# A nanobody against a YgiT-type zinc finger protein

A surface that mixes hydrocarbon, charge and exposed backbone poses a problem for any partner, which must cover the nonpolar groups while compensating the polar ones for the water they lose. The site considered here, on a YgiT-type zinc finger protein from *Xaviernesmea rhizosphaerae*, sets aromatic and aliphatic side chains beside glutamates. All structures and binding effects described are inferred by computation, not observed in experiments.

Target: MLAKAPRLSTANEFGALIRVRCHGCRTRRHYRPLDLIAVFDNIPVLDLAPRFRCQKCSSAEFVQAEIWLPWPNEWPGLEIRELVRVDTVRRPVWKDVKV

Starting nanobody: QVQLQESGGGLVQAGGSLRLSCAASGNTFSILINGWYRQAPGKERELVASISSGGSTNYADSVKGRFTISRDNAKNTVYLQMNSLKPEDTAVYYCAALVEYRDGSGRPVAVQFLYWGQGTQVTVSS

In silico complex, binder last:
């Protein structure tokens, strides 16, 4: 069978997290797949990297996103970046009419 | 490239058992997670069970206590033991593998791939 890029829903089904890391700065963050779906829709995990910028490098060049399933002993104390909300902004659309 | 081959499906009476197998073959790779999915006619594909390389398992609520997923790392084979089968377990069962390739030094390549088997039919009669 041909390989497919795994989607955020795949990670959620496995009970896994998404690890976003910068290879250059050795920083990393962990996200819940459902939170990322709320922000970006159910996209392939591979497509997440361009949506992020390393806080130290201010670049996506070394950013990688992957599915990561912690071992049972890795869960206690694990830091997760949790979604608080997705804000929307008003963007008016105008047209001129003659009365 | 990884190839997944399922076997062990068939027709069984309610209350019976089946054991599904999925053998992986191909180039140098690491399987991070194996999964068994199923799809019944008119329904969406759903995860039934998964197992990580570290041995952590997860099960759909509908199969907990009846199905057991296991791995034989030496054979690159994952199994699904299905006990106390019900007619609602009737579906095509698909093996899935989340894979990471290794470079010549044994380090993982940055991209993960999801591979699927071709499916094996399980039919549970009343």
């Amino acid at each position: 069978m041909l390989a497919k890029a795994p989607r955020l829903s795949t990670a959620n089904e496995f009970g896994a997290l998404i690890r976003v890391r910068c290879h250059g700065c050795r920083t990393r963050r962990h996200y819940r797949p459902l939170d990322l779906i709320a922000v970006f829709d159910n996209i392939p995990v591979l497509d997440l990297a361009p949506r992020f910028r390393c806080q130290k490098c201010s670049s996506a060049e070394f950013v990688q996103a992957e599915i990561w399933l912690p071992w049972p002993n890795e869960w206690p104390g694990l830091e997760i970046r949790e979604l608080v909300r997705v804000d929307t902004v008003r963007r008016p659309v105008w047209k001129d009419v003659k009365v | 490239q990884v190839q997944l081959q399922e076997s062990g499906g068939g027709l069984v009476q309610a209350g019976g058992s089946l054991r599904l197998s999925c053998a992986a073959s191909g180039n140098t790779f690491s399987i991070l997670i194996n999964g068994w999915y199923r799809q019944a006619p008119g329904k969406e594909r759903e995860l039934v069970a998964s197992i990580s390389s570290g041995g952590s398992t997860n099960y759909a609520d509908s199969v907990k206590g009846r199905f057991t997923i296991s791995r034989d790392n030496a054979k690159n084979t994952v199994y699904l033991q299905m006990n106390s089968l019900k007619p609602e377990d009737t579906a095509v069962y698909y093996c899935a593998a989340l894979v990471e390739y290794r470079d010549g030094s044994g380090r993982p390549v940055a991209v993960q791939f999801l591979y699927w088997g071709q499916g094996t039919q399980v039919t549970v009669s009343s």

Numbering runs sequentially along each chain, without an antibody scheme. All substitutions are in the nanobody, and each variant is compared with its parent, the best design so far.

## CDR3 and the neighbouring CDR1

Phenylalanine in place of Leu114, in CDR3, gives a much poorer predicted binder. The leucine lies against target Thr10 and Phe14, while its backbone hydrogen-bonds to that of target Lys4. The variant cannot be placed reliably on the target, perhaps because a rigid ring fits badly where a branched chain sat.

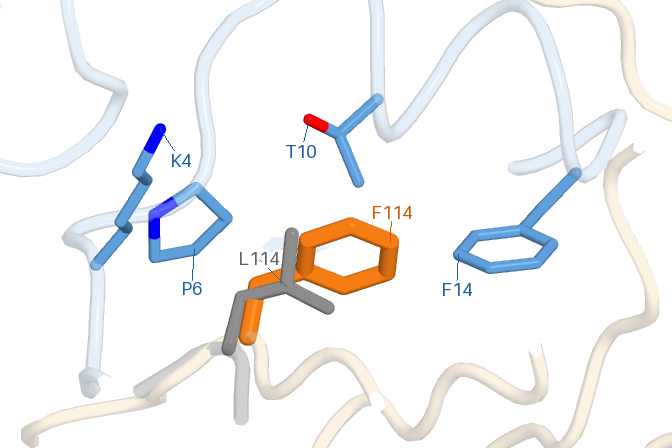
Phenylalanine (orange) in place of Leu114 (gray), with target Lys4, Pro6, Thr10 and Phe14 in blue. Dashes in these pictures mark polar contacts in a single prediction; the description keeps to bonds found in a majority of the models.

Proline in place of Phe113 is predicted to be severely damaging. The phenylalanine rests on target Ala3, and with proline no dependable complex emerges. Besides removing the aromatic ring, proline may distort the backbone next to the hydrogen bond made by nanobody Leu114.

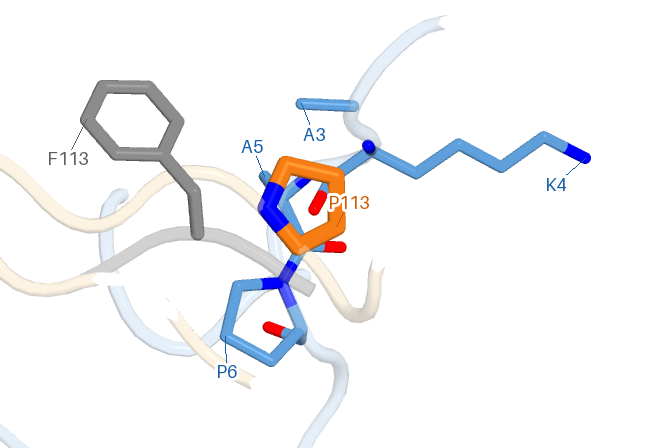
Proline in place of Phe113, overlaid on the parent complex near target Ala3 to Pro6.

One variant combines valine in place of Gly35, arginine in place of Leu98, glutamate in place of Gln112 and leucine in place of Phe113. The predicted effect is strongly negative, and the binding geometry is uncertain. In the parent, Leu98 meets target Pro6 and Ile67, while Gln112 lies along target Glu66 and Ile67 and hydrogen-bonds to the latter's backbone. A charge among nonpolar groups or an acid beside a glutamate could each be costly, but neither is tested alone.

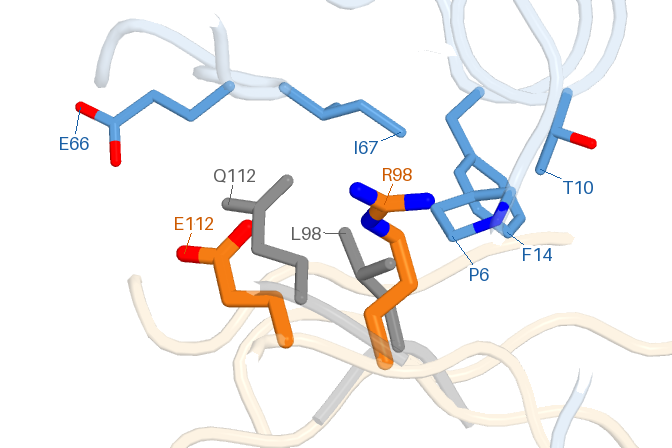
Glutamate in place of Gln112 and arginine in place of Leu98, overlaid on the parent complex near target Pro6, Glu66 and Ile67.

With arginine in place of Gly35, in CDR1, the nanobody is a far poorer predicted binder. The glycine just grazes target Phe14. The variant has no well-defined orientation, and there is probably little room here for a long, charged chain.

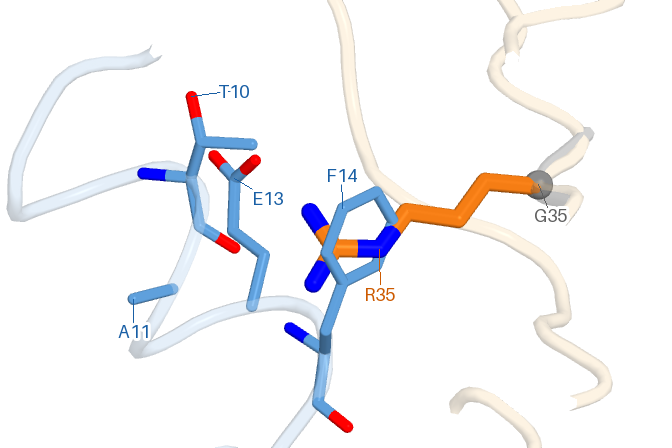
Arginine in place of Gly35, overlaid on the parent complex near target Thr10, Glu13 and Phe14.

## The CDR2 edge

Leucine in place of Ser56 is predicted to be advantageous. The serine only brushes target Trp71 and Pro72, whereas the leucine settles against target Leu69. Burial of hydrocarbon between the two leucines plausibly supplies the gain, and this variant becomes the parent.

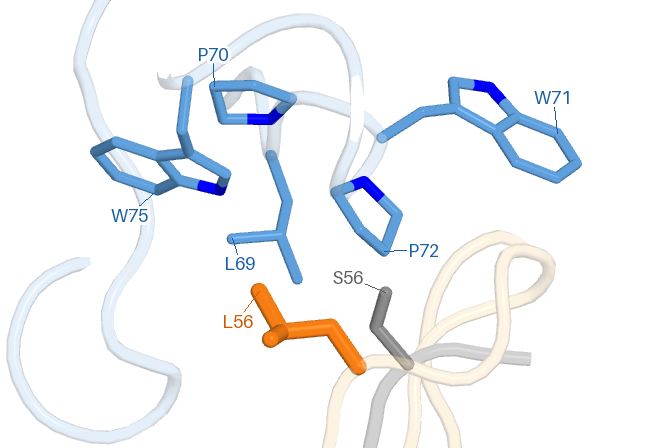
Leucine in place of Ser56, with target Leu69, Trp71 and Pro72.

## Around target Phe14 and Ile67

Glycine in place of Leu98, in CDR3, has a large negative predicted effect. In this parent the leucine bridges target Pro6, Phe14 and Ile67. Without it the complex is poorly defined, presumably because glycine leaves a nonpolar cavity and loosens the loop.

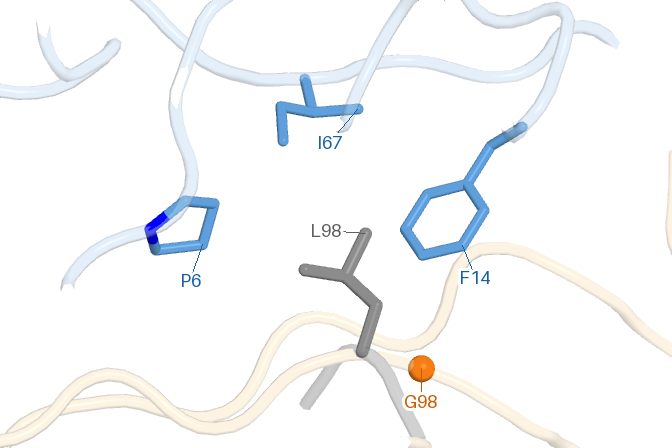
Glycine in place of Leu98, with target Pro6, Phe14 and Ile67.

Asparagine in place of Leu114 makes a much poorer predicted binder, with no reliable placement. Asparagine is branched like leucine, but its amide is probably a poor partner for the ring of target Phe14 and the methyl group of target Thr10.

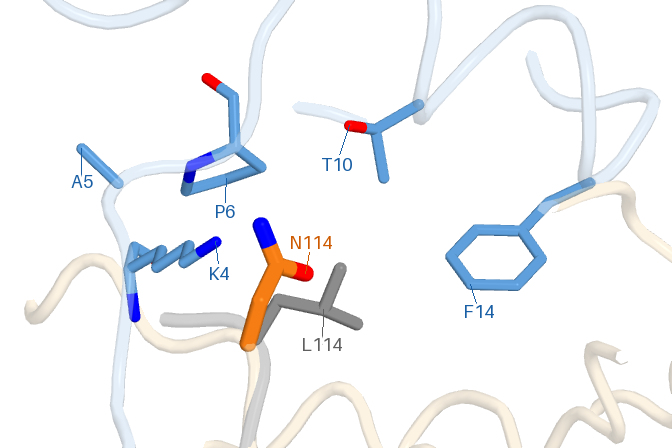
Asparagine in place of Leu114, overlaid on the parent complex near target Lys4, Thr10 and Phe14.

Another variant carries asparagine in place of Ser30 in CDR1, with leucine in place of Ala110, glutamate in place of Val111 and tyrosine in place of Phe113 in CDR3. The set is predicted to be tolerated but brings no clear gain, so the parent stays. Positions 30 and 111 make no lasting target contact before or after, and the tyrosine keeps the contact with target Ala3. Position 110 goes from skimming target Gln64 and Glu66 to bonding with Gln64 through its own backbone, without evident net benefit.

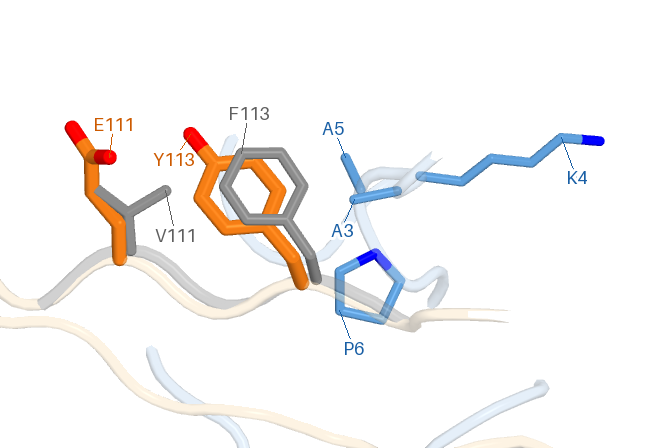
Tyrosine in place of Phe113 and glutamate in place of Val111, with target Ala3 to Pro6.

Tyrosine in place of Ile33, asparagine in place of Glu100, valine in place of Gln112 and aspartate in place of Leu114 are together predicted to be highly damaging. No trustworthy arrangement results. Removing the charge of Glu100 might ease repulsion from target Glu66. However, the set also enlarges a CDR1 residue touching target Phe14 and Leu69, removes the amide beside target Ile67, and puts a carboxylate where leucine met target Phe14. The separate costs are unknown.

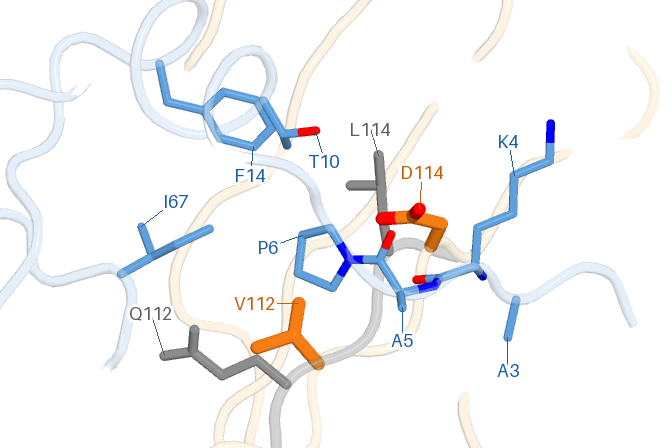
Valine in place of Gln112 and aspartate in place of Leu114, overlaid on the parent complex near target Lys4, Phe14 and Ile67.

For asparagine in place of Ser50, glutamate in place of Ser53, asparagine in place of Arg107 and arginine in place of Gln112, the joint predicted effect is sharply negative. In the parent, Ser50 abuts target Phe14, Ser53 lightly touches target Trp71, and Arg107 has no stable partner. Crowding at target Phe14 or loss of the glutamine's bond to target Ile67 could be responsible, but the variant's geometry is too uncertain to tell.

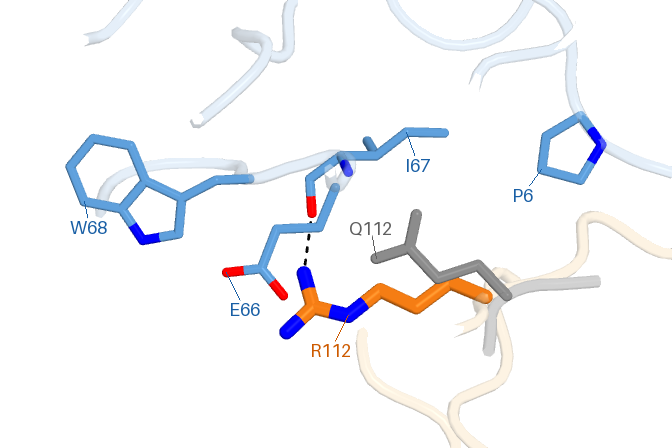
Arginine in place of Gln112, with target Pro6, Glu66, Ile67 and Trp68.

Phenylalanine in place of Leu114, now in the parent bearing Leu56, again gives a far poorer predicted binder. This time the contacts can be read: the backbone bond to target Lys4 persists, and the ring reaches target Pro6 as well as Thr10 and Phe14. Elsewhere, nanobody Asn58 loses its hydrogen bond to the backbone of target Glu13. The ring may shift the whole interface, though the contacts alone do not explain so large a penalty.

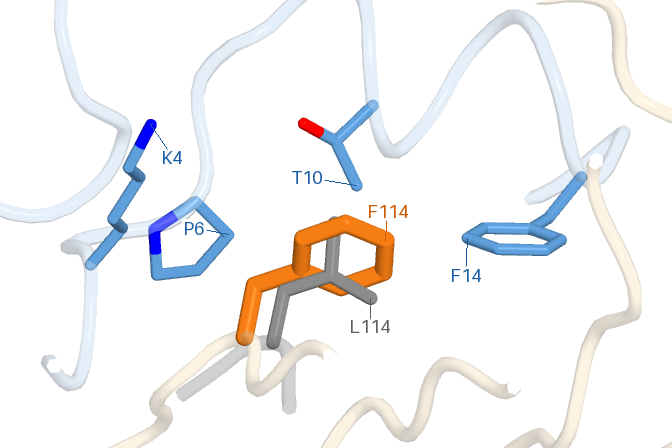
Phenylalanine in place of Leu114, with target Lys4, Pro6, Thr10 and Phe14.

## The CDR2 and CDR3 flanks

Asparagine in place of Ser52, in CDR2, is predicted to be damaging. Both side chains lie against target Leu69, so the contacts offer no clear reason.

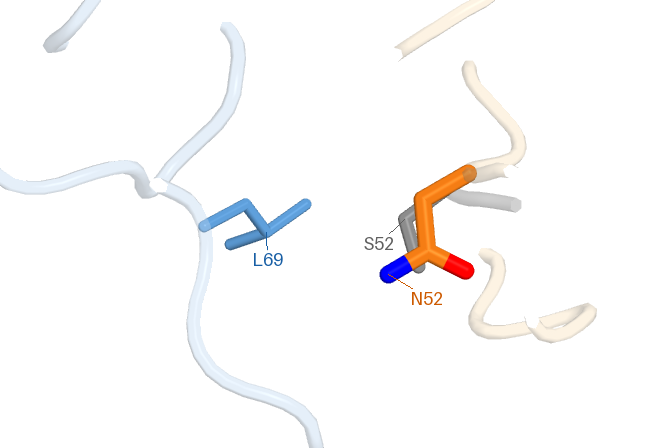
Asparagine in place of Ser52, with target Leu69.

The variant with tyrosine in place of Leu114 is a much poorer predicted binder. The leucine's fit against target Thr10 and Phe14 gives way to an ill-defined complex. Taken with phenylalanine and asparagine, this suggests that the position is sensitive to both shape and polarity.

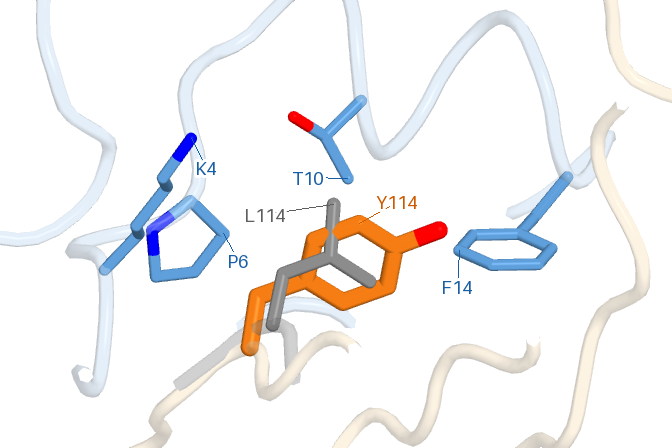
Tyrosine in place of Leu114, with target Lys4, Pro6, Thr10 and Phe14.

Phenylalanine in place of Gly54, in CDR2, has a positive predicted effect. The glycine scarcely reaches target Trp71 and Pro72, but the ring lies against both and against target Leu69. Aromatic faces associate well with proline and tryptophan, which may outweigh the accompanying loss of the bond from nanobody Asn58 to the backbone of target Glu13. The substitution is carried forward.

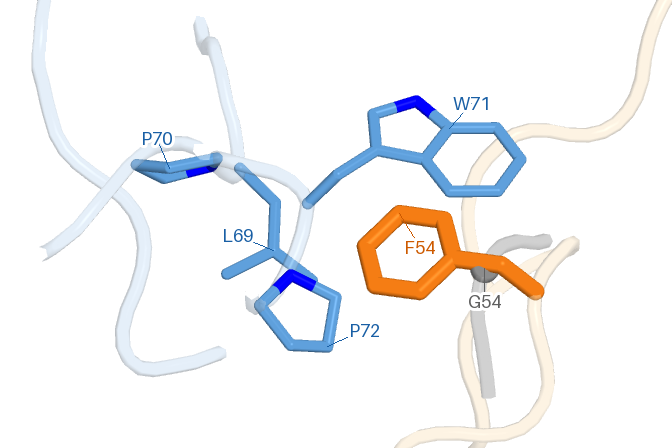
Phenylalanine in place of Gly54, with target Leu69, Pro70, Trp71 and Pro72.

Lysine in place of Asn58, arginine in place of Pro108, threonine in place of Val109 and valine in place of Ala110 together yield a better predicted binder, which becomes the parent. In CDR2, Lys58 restores the hydrogen bond to the backbone of target Glu13 and leans on target Phe14, both of which the asparagine only grazed. In CDR3, positions 108 and 109 trade close contact with target His23 for glancing contacts, while position 110 keeps a backbone bond to target Gln64 already present in the parent. Lysine's reach is an attractive explanation, but no variant isolates it.

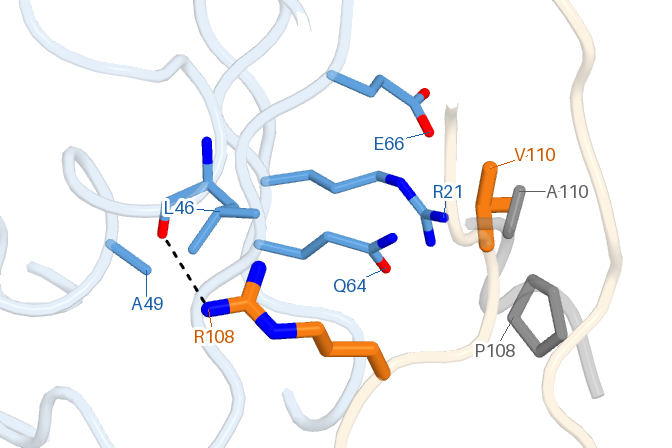
Arginine in place of Pro108 and valine in place of Ala110, with the previous nanobody overlaid on the new complex near target Arg21, Gln64 and Glu66.

Arginine in place of Ser52 gives a poorer predicted binder. The serine now only brushes target Leu69, whereas arginine hydrogen-bonds to that residue's backbone and lies against both it and target Trp71. Yet nanobody Phe54 loses its hold on target Leu69 and Pro72, even as nanobody Leu56 gains contact with target Trp71 and Pro72. Since asparagine also fares poorly, a small residue here may leave the loop room to seat itself.

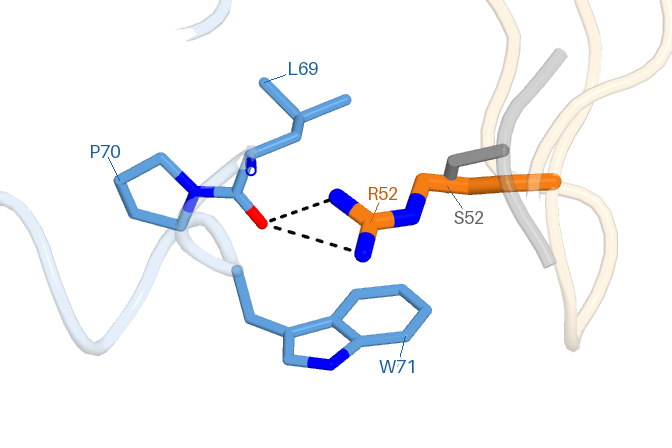
Arginine in place of Ser52, with target Leu69, Pro70 and Trp71.

Glutamine in place of Leu98, aspartate in place of Phe113, arginine in place of Leu114 and histidine in place of Tyr115 are jointly predicted to be very damaging, and no credible complex forms. Both leucines facing target Phe14 become polar or charged, and the aromatic residues near target Ala3 are replaced. Loss of nonpolar contact is a likely cause, although it cannot be assigned to one position.

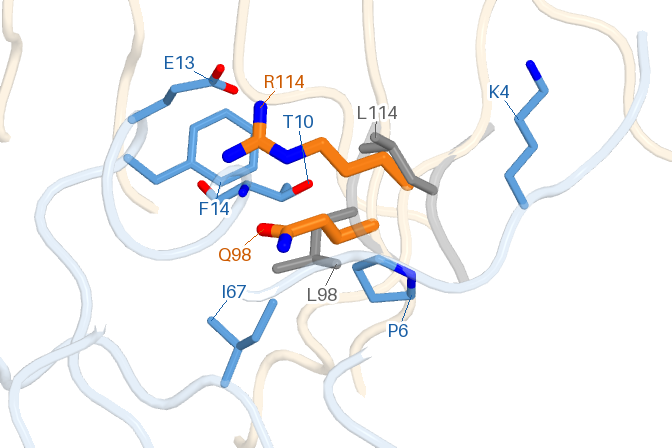
Arginine in place of Leu114 and glutamine in place of Leu98, overlaid on the parent complex near target Pro6, Thr10, Phe14 and Ile67.

## The whole interface

The best design carries Phe54, Leu56, Lys58, Arg108, Thr109 and Val110. It is a far better predicted binder than the starting nanobody, and its interface is modelled with confidence.

Final nanobody: QVQLQESGGGLVQAGGSLRLSCAASGNTFSILINGWYRQAPGKERELVASISSFGLTKYADSVKGRFTISRDNAKNTVYLQMNSLKPEDTAVYYCAALVEYRDGSGRRTVVQFLYWGQGTQVTVSS

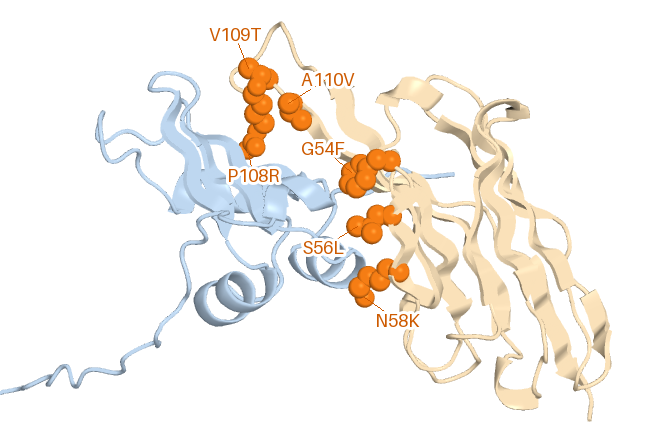
The final complex, with the target pale blue, the nanobody pale orange and the substituted side chains as orange spheres.

The predictions favor a binder that surrounds target Phe14 with closely fitted, largely nonpolar residues: Ile33, Tyr37, Leu47, Ser50, Leu98 and Leu114. The evidence is strongest for keeping leucine at positions 98 and 114. Hydrogen bonds border this core, joining nanobody Tyr37 and Lys58 to target Glu13, nanobody Gln112 to the backbone of target Ile67, and the CDR3 backbone to target Lys4, His23 and Gln64.

In CDR2, the predictions favor nonpolar additions facing target Leu69, Trp71 and Pro72: an aromatic ring at position 54 and leucine at 56, although that leucine makes no firm contact in the final model. They disfavor larger residues at 52, arginine at 35, glycine at 98, proline at 113, and aromatic or polar replacements at 114, even where a substitution adds contacts of its own.